# Side-chain changes in a minibinder against a DUF177 protein

The target was a DUF177 domain-containing protein from Cyanophyceae.

Target sequence: MADQRTQLCPIAIQDLLAQPEGCRWQVEQPLAELATLTPVQGFIHVVAEGPLLRVEGAAATTVQLRCDRCLQPYEHRLEARASERIGLGIAGSDLEEALAFDAEGISEQLDPAGSFDPEQWLYEQLSLQLPQVCRCGPGCAGPACWGTEEPTIDPRWAALRKLQP

Starting binder sequence: SFFKEFKEAFKNEEFLEENYKRAKRLYQYYQRRKEKDDDDDVEAILEFFRKFARAFLRLMKKARKKLK

Predicted starting complex, target first:
Amino acid sequence: MADQRTQLCPIAIQDLLAQPEGCRWQVEQPLAELATLTPVQGFIHVVAEGPLLRVEGAAATTVQLRCDRCLQPYEHRLEARASERIGLGIAGSDLEEALAFDAEGISEQLDPAGSFDPEQWLYEQLSLQLPQVCRCGPGCAGPACWGTEEPTIDPRWAALRKLQP
Amino acid sequence: SFFKEFKEAFKNEEFLEENYKRAKRLYQYYQRRKEKDDDDDVEAILEFFRKFARAFLRLMKKARKKLK
Repeated sequence: MADQRTQLCPIAIQDLLAQPEGCRWQVEQPLAELATLTPVQGFIHVVAEGPLLRVEGAAATTVQLRCDRCLQPYEHRLEARASERIGLGIAGSDLEEALAFDAEGISEQLDPAGSFDPEQWLYEQLSLQLPQVCRCGPGCAGPACWGTEEPTIDPRWAALRKLQP
Repeated sequence: SFFKEFKEAFKNEEFLEENYKRAKRLYQYYQRRKEKDDDDDVEAILEFFRKFARAFLRLMKKARKKLK
């Protein structure tokens, strides 16, 4: 059975590699870097998969946002679900580590002598789900906003993407 | 080289935050499209921007530590 935990404390990667069924956190707590109205509820499960870690998790909470149209505060249910593979290796540079992509879908690199930080992982997953355009809903009394439905890609990113294949 | 000069820009927290917001906007846009169009190409684009947004989050954390 996987190692079961209720506090979002980091685990040394070497300890994680020694657990064939991995480590599981049952989450019911606030996060230090994300202001929420309710505790974050969910789970994270990390298991060794050959030379990689497989991380799976889901979480939900409620946040207070400010509508961009009417400027009133409103409550927003924030949910995240992710399944990722993490490489184990020491990166040579921040840029190369940050932009490392391959056909195996590795999302990041971690030093095998270090730790996996479940609170940071969960914060990142929830942060990706925070809306950039905050709308309180159909009953909004505010004026219509103009904007684009299809954002443009930064040309510098397009050039970097072509170096992957 | 191009990557070395681009790498120096990746040390600027303001630049990193701007690109994080842009990558996140693209990720969320393709998330909504996937809900309407279950297309393998949309899934690949979604994963690409998810990785970019997370990369910028990590780079921002490193940049803040170097400013201490």

All structures and binding outcomes described here were computed predictions, and none came from an assay.

## 1. K24→N

K24, in the binder's second helix, hydrogen-bonded to the backbone of target S127 and L130 and lay against L128 and Q132. The K24→N mutant's predicted engagement with the target intensified, and it replaced the starting design as the reference.

Asparagine still met L128 and Q132, but bonded to the backbone of L128 instead. A shorter, neutral side chain may have reached this backbone at less cost in flexibility and desolvation.

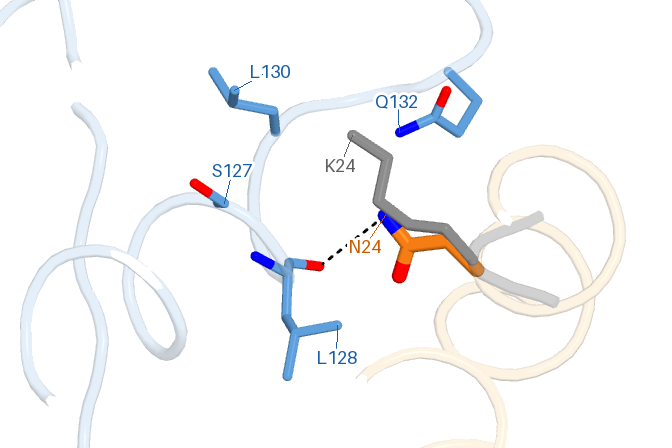
K24→N beside target S127, L128, L130 and Q132, with the old side chain gray, the new one orange and target residues blue. Dashes in these pictures mark polar contacts in a single prediction; the text counts only contacts that most of the models share.

## 2. L59→N

L59, in the binder's third helix, had no persistent contact with the target. Introducing L59→N left the predicted affinity about the same, and the reference stood.

Asparagine formed a hydrogen bond to target D94. An exposed bond of this kind largely replaces bonds to water, which may be why it added little.

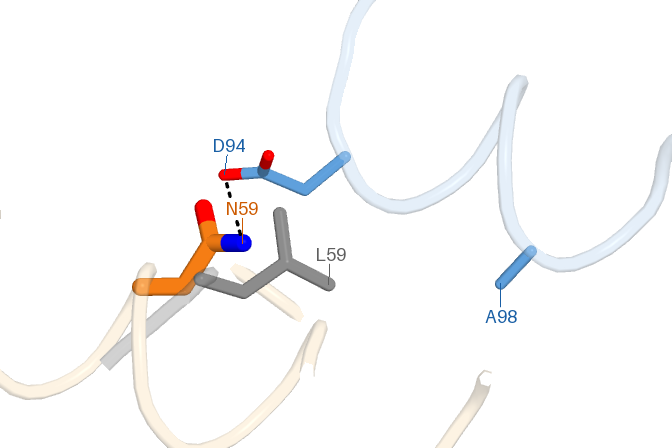
L59→N with target D94 and A98.

## 3. Y29→L

Y29, in the binder's second helix, rested against target E150 and P151 and hydrogen-bonded to E150. The computed verdict on Y29→L was a large loss in affinity, and the change was dropped.

The mutant could not be placed reliably on the target. Leucine offers neither a hydroxyl for the glutamate nor a flat ring for the proline, and either absence could have mattered.

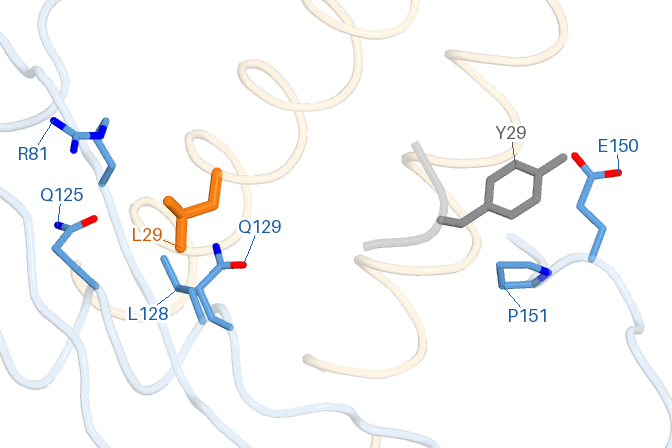
Y29→L, with the mutant laid onto the earlier pose, among target residues including E150 and P151.

## 4. K21→L + F48→K

Binder K21, in the second helix, only grazed target Q132, while F48, in the third, lay against target Q164. The double mutant's engagement was predicted to strengthen, and it became the reference with both changes.

L21 still only brushed Q132, and K48 found no lasting partner. The binder shifted, bringing its Y20 against target L128 and its F52 against A98, while its K51 lost a bond to the I106 backbone and its R54 a salt bridge to E124. The gain may have come from this repositioning, but neither change could be credited alone.

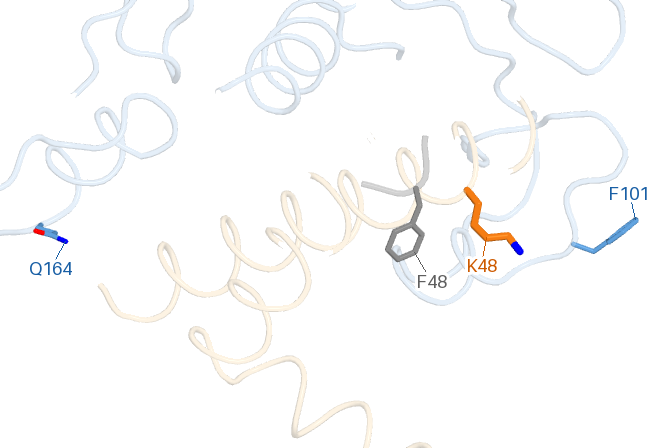
F48→K with target F101 and Q164.

## 5. K61→E

K61, in the binder's third helix, formed a salt bridge with target E33, hydrogen-bonded to Q120 and leaned on Y123. Introducing K61→E sharply lowered the predicted affinity, so lysine stayed.

No dependable binding geometry emerged. Reversing the charge probably turned attraction to E33 into repulsion, on an already acidic part of the target.

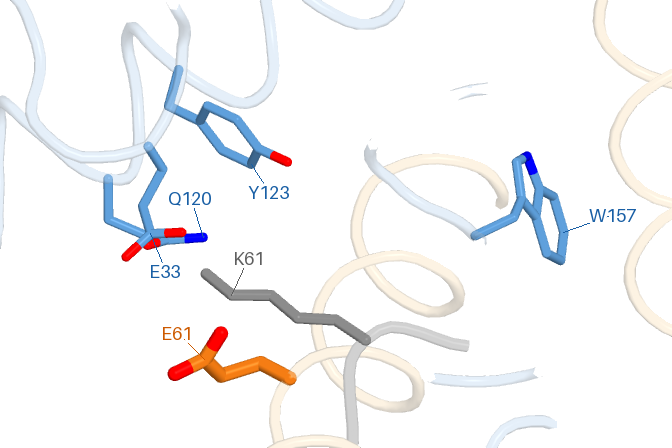
K61→E with target E33, Q120, Y123 and W157.

## 6. R50→Q

R50, in the binder's third helix, made a salt bridge with target E84. For R50→Q, the prediction was a steep fall in affinity, and the reference was kept.

Glutamine made only glancing contact with target L128. The binder moved, and its R54 and K61 lost hydrogen bonds to target S107 and Q120, respectively. A shorter, neutral side chain apparently could not replace the charge pairing that helped position this helix.

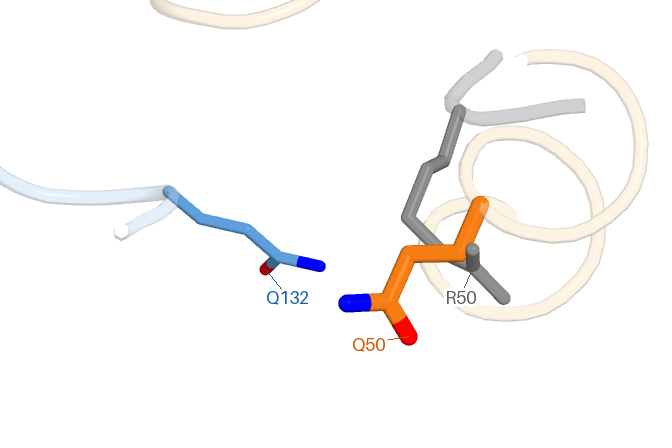
R50→Q, with the old binder laid onto the new pose, near target Q132.

## 7. R58→I

R58, also in the binder's third helix, formed salt bridges with target E108 and E124 and lay against D94 and E124. The R58→I mutant's modelled engagement faded markedly, and the change was discarded.

Isoleucine touched only E124. In the shifted complex, binder R54 gained a salt bridge to E124, but binder K62 lost its bridge to D94. A hydrophobic residue was probably a poor match for these clustered carboxylates.

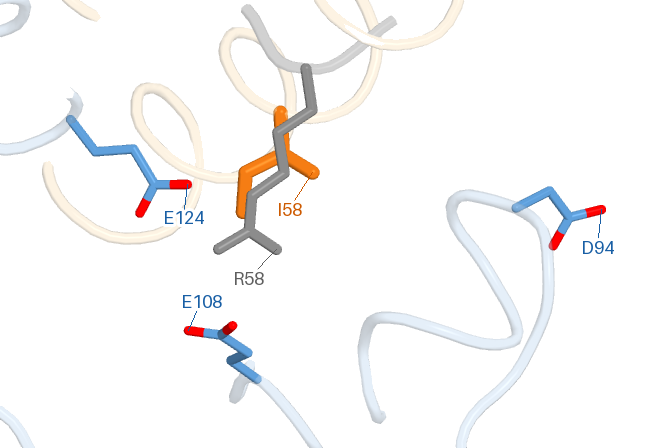
R58→I with target D94, E108 and E124.

## 8. F52→M

F52, in the binder's third helix, sat against target A98 and L99. Introducing F52→M kept the predicted affinity roughly level, and the reference did not change.

Methionine barely reached A98. Elsewhere, binder R54 gained a salt bridge to target E124 and binder R25 lost contact with Q132. Either the ring's hydrophobic contacts contributed little, or the rearrangement offset their loss.

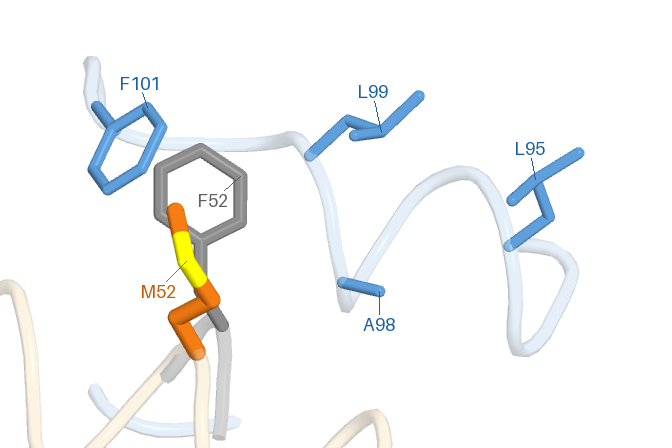
F52→M with target L95, A98, L99 and F101.

## 9. R54→W

R54, in the binder's third helix, formed salt bridges with target E84 and E108, bonded to the side chain and backbone of S107, and touched E124. The calculation on R54→W indicated a severe loss in affinity, and arginine was retained.

Tryptophan lay against E108 and E124 and hydrogen-bonded to the latter, while the binder shifted. Its bulky, uncharged ring apparently could not substitute for a guanidinium group linking acidic residues.

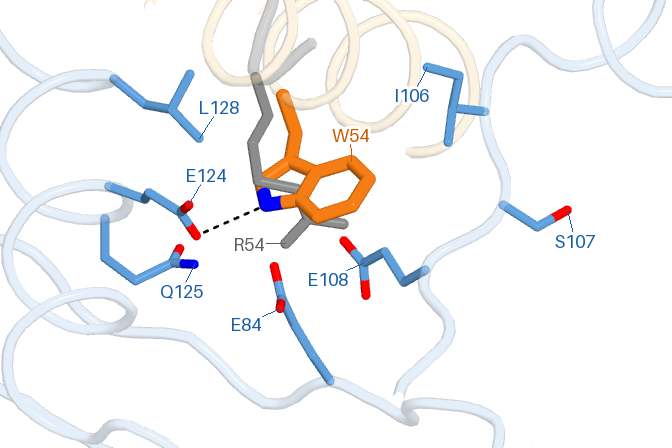
R54→W among target residues including E84, S107, E108 and E124.

## 10. Q31→Y + R58→I

Binder Q31, in the second helix, hydrogen-bonded to target Q129, and binder R58 paired with E108 and E124. This mutant's engagement was expected to weaken greatly, and neither change was kept.

Its position on the target was too uncertain to assign contacts. R58→I had already been very damaging alone and could account for the result. Tyrosine did not rescue it, but its own effect remained unknown.

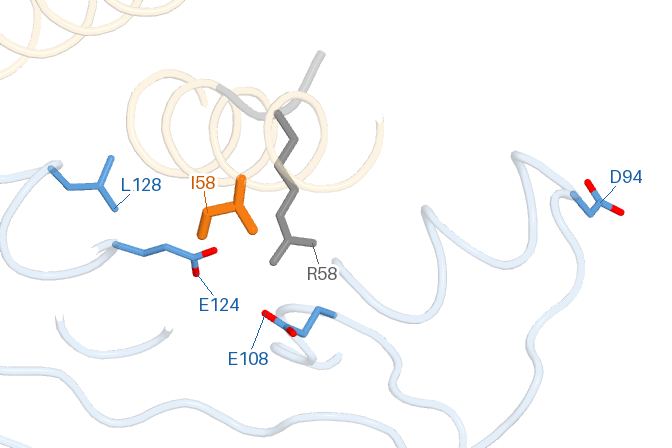
R58→I with target D94, E108, E124 and L128.

## 11. N24→H + R64→M

Binder N24 touched target L128 and bonded to its backbone, while R64, late in the third helix, lay against target W157 and L160. Introducing both changes left the computed affinity essentially unchanged, and the reference stood.

Histidine preserved the backbone bond and added a hydrogen bond to Q132. Methionine kept the old neighbours and also reached A159. As the binder shifted, its first helix gained contacts, but its Y20, R25 and F52 lost others. Gains and losses may have balanced, although the two changes could not be separated.

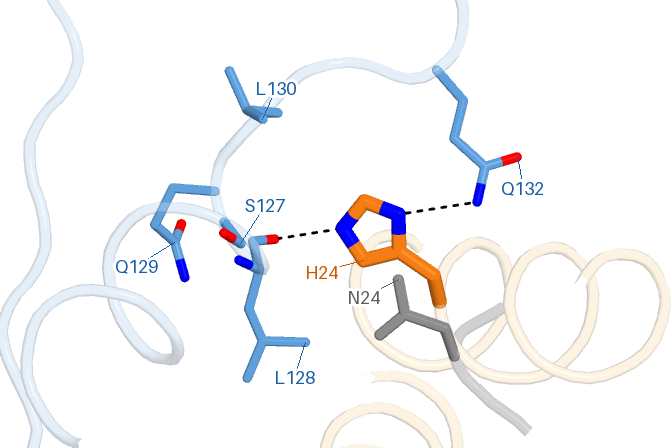
N24→H with target S127, L128, Q129, L130 and Q132.

## 12. Q31→R + F52→Y

In the reference, binder Q31 bonded to target Q129 and binder F52 contacted A98 and L99. The forecast for Q31→R + F52→Y was a large drop in affinity, and both changes were set aside.

Arginine found no stable partner, and tyrosine kept only L99. Since methionine had been tolerated at position 52, the lost Q129 bond was a plausible cause. Tyrosine's added hydroxyl could also have been responsible, as neither change was tried alone.

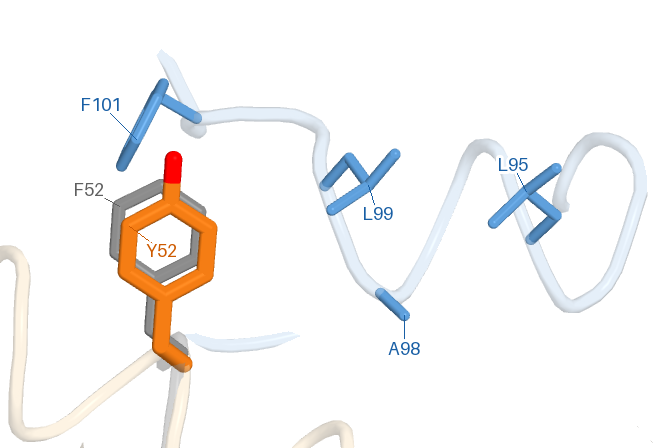
F52→Y with target L95, A98, L99 and F101.

## 13. R54→N

Binder R54 linked target E84, S107 and E108 and touched E124. The R54→N mutant's predicted engagement fell away sharply, leaving the reference in place.

No trustworthy arrangement of the complex was found. A small polar residue had now fared poorly here, as had a large aromatic one, suggesting that the site depended on arginine's positive charge and reach.

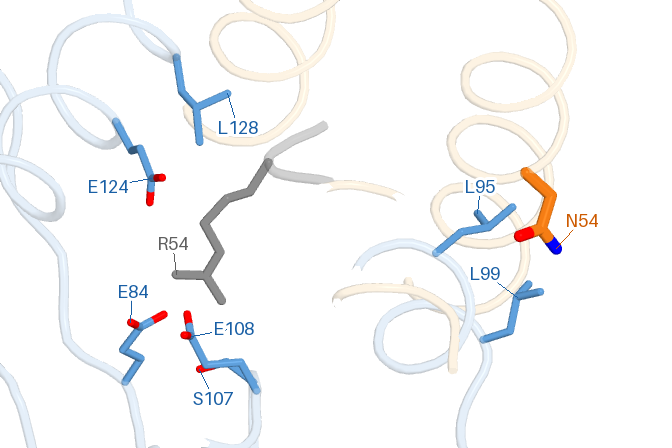
R54→N, with the mutant laid onto the earlier pose, among target residues including E84, S107, E108 and E124.

## 14. K68→Q

K68, the binder's C-terminal residue, touched target L163 and hydrogen-bonded to its backbone. Introducing K68→Q raised the predicted affinity, and this mutant became the reference.

Glutamine made no sustained contact. The binder moved so that its F3 met target E104 and its L21 settled against Q132, forming a backbone hydrogen bond, while some other contacts lapsed. Releasing the terminus may have allowed a better fit, but the contacts did not clearly explain the gain.

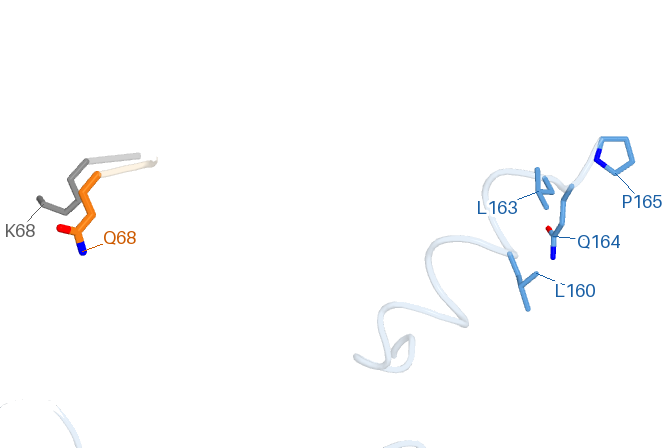
K68→Q with target L160, L163, Q164 and P165.

## 15. Y27→F

Y27, in the binder's second helix, rested on target L128. The modelled result of Y27→F was a major loss in affinity, and tyrosine stayed.

Phenylalanine only skimmed L128 and Q129. The binder shifted, and its N24 and R50 lost their bonds to the backbone of target L128 and S83, respectively. The missing hydroxyl had bonded to Q129 in the starting design but had no such bond in the reference, so the size of the loss was not readily explained.

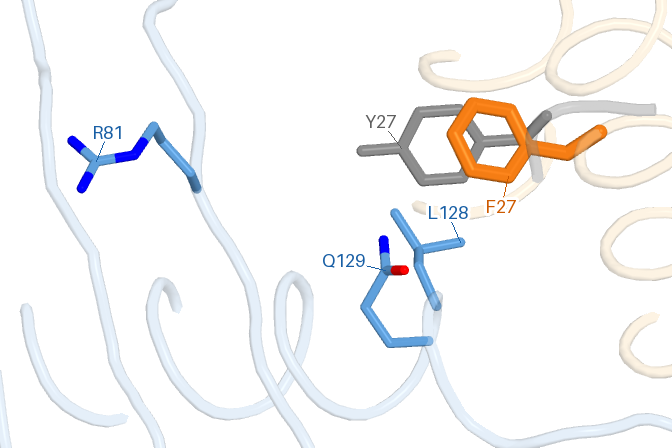
Y27→F with target R81, L128 and Q129.

## 16. L57→F

L57, in the binder's third helix, lay against target E124. The L57→F mutant's computed engagement weakened, and the change was not adopted.

Phenylalanine touched Y123, S127, R156 and W157 as well as E124, but binder Y20 lost its bond to the S127 backbone and binder F3 left E104. The larger ring may have gained its contacts by disturbing the fit elsewhere.

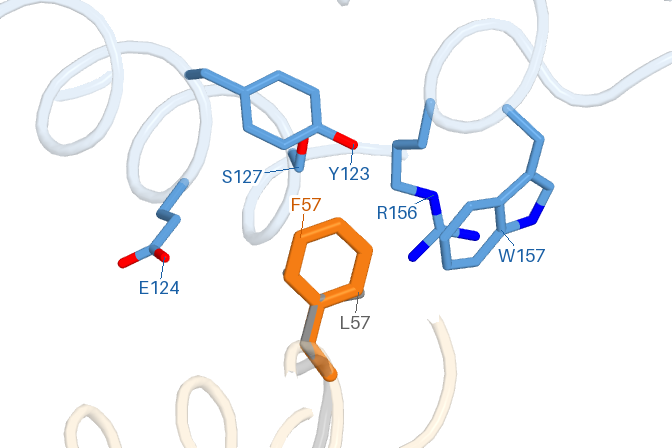
L57→F, with the old binder laid onto the new pose, among target Y123, E124, S127, R156 and W157.

## What the predictions favored

The best design was mutant 14, carrying K21→L + K24→N + F48→K + K68→Q. It was predicted to bind far better than the starting design, with a confidently modelled interface.

Final binder sequence: SFFKEFKEAFKNEEFLEENYLRANRLYQYYQRRKEKDDDDDVEAILEKFRKFARAFLRLMKKARKKLQ

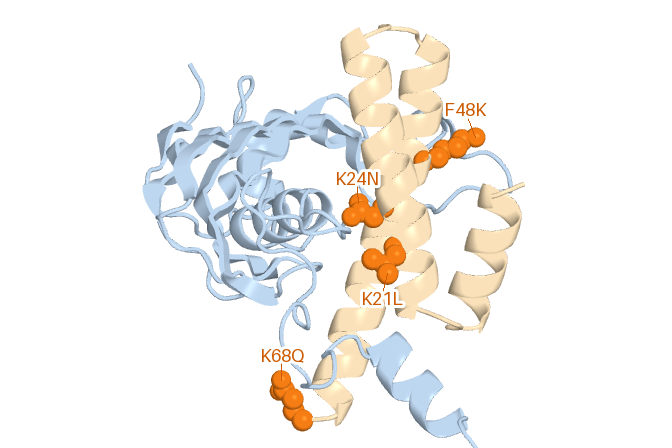
The final complex, with the target pale blue, the binder pale orange and side chains that differ from the start as orange spheres.

Along the binder's third helix, the predictions favored long, positively charged side chains facing the target's glutamates: R50 beside E84, R54 pairing with E84 and E108, R58 with E108 and E124, and K61 with E33. Every neutral or acidic replacement tried at these positions was heavily penalized. Among them, position 57 suited leucine better than a bulkier ring.

On the second helix, they favored hydrogen bonding to the target's S127–Q132 stretch. Binder Y20, N24 and Q28 bonded to its backbone, and R25 and Q31 to Q132 and Q129, although the value of Q31 was never isolated. Asparagine was preferred to lysine at position 24. Tyrosine was best kept at 27, against target L128, and at 29, even though Y29 had no clear contact in the final model.

Binder positions 52 and 59 tolerated methionine and asparagine, respectively, and positions 48 and 68 needed no steady target contact. The predictions argued against giving up the positive charges, the tyrosines or the backbone hydrogen bonds merely to touch more of the target.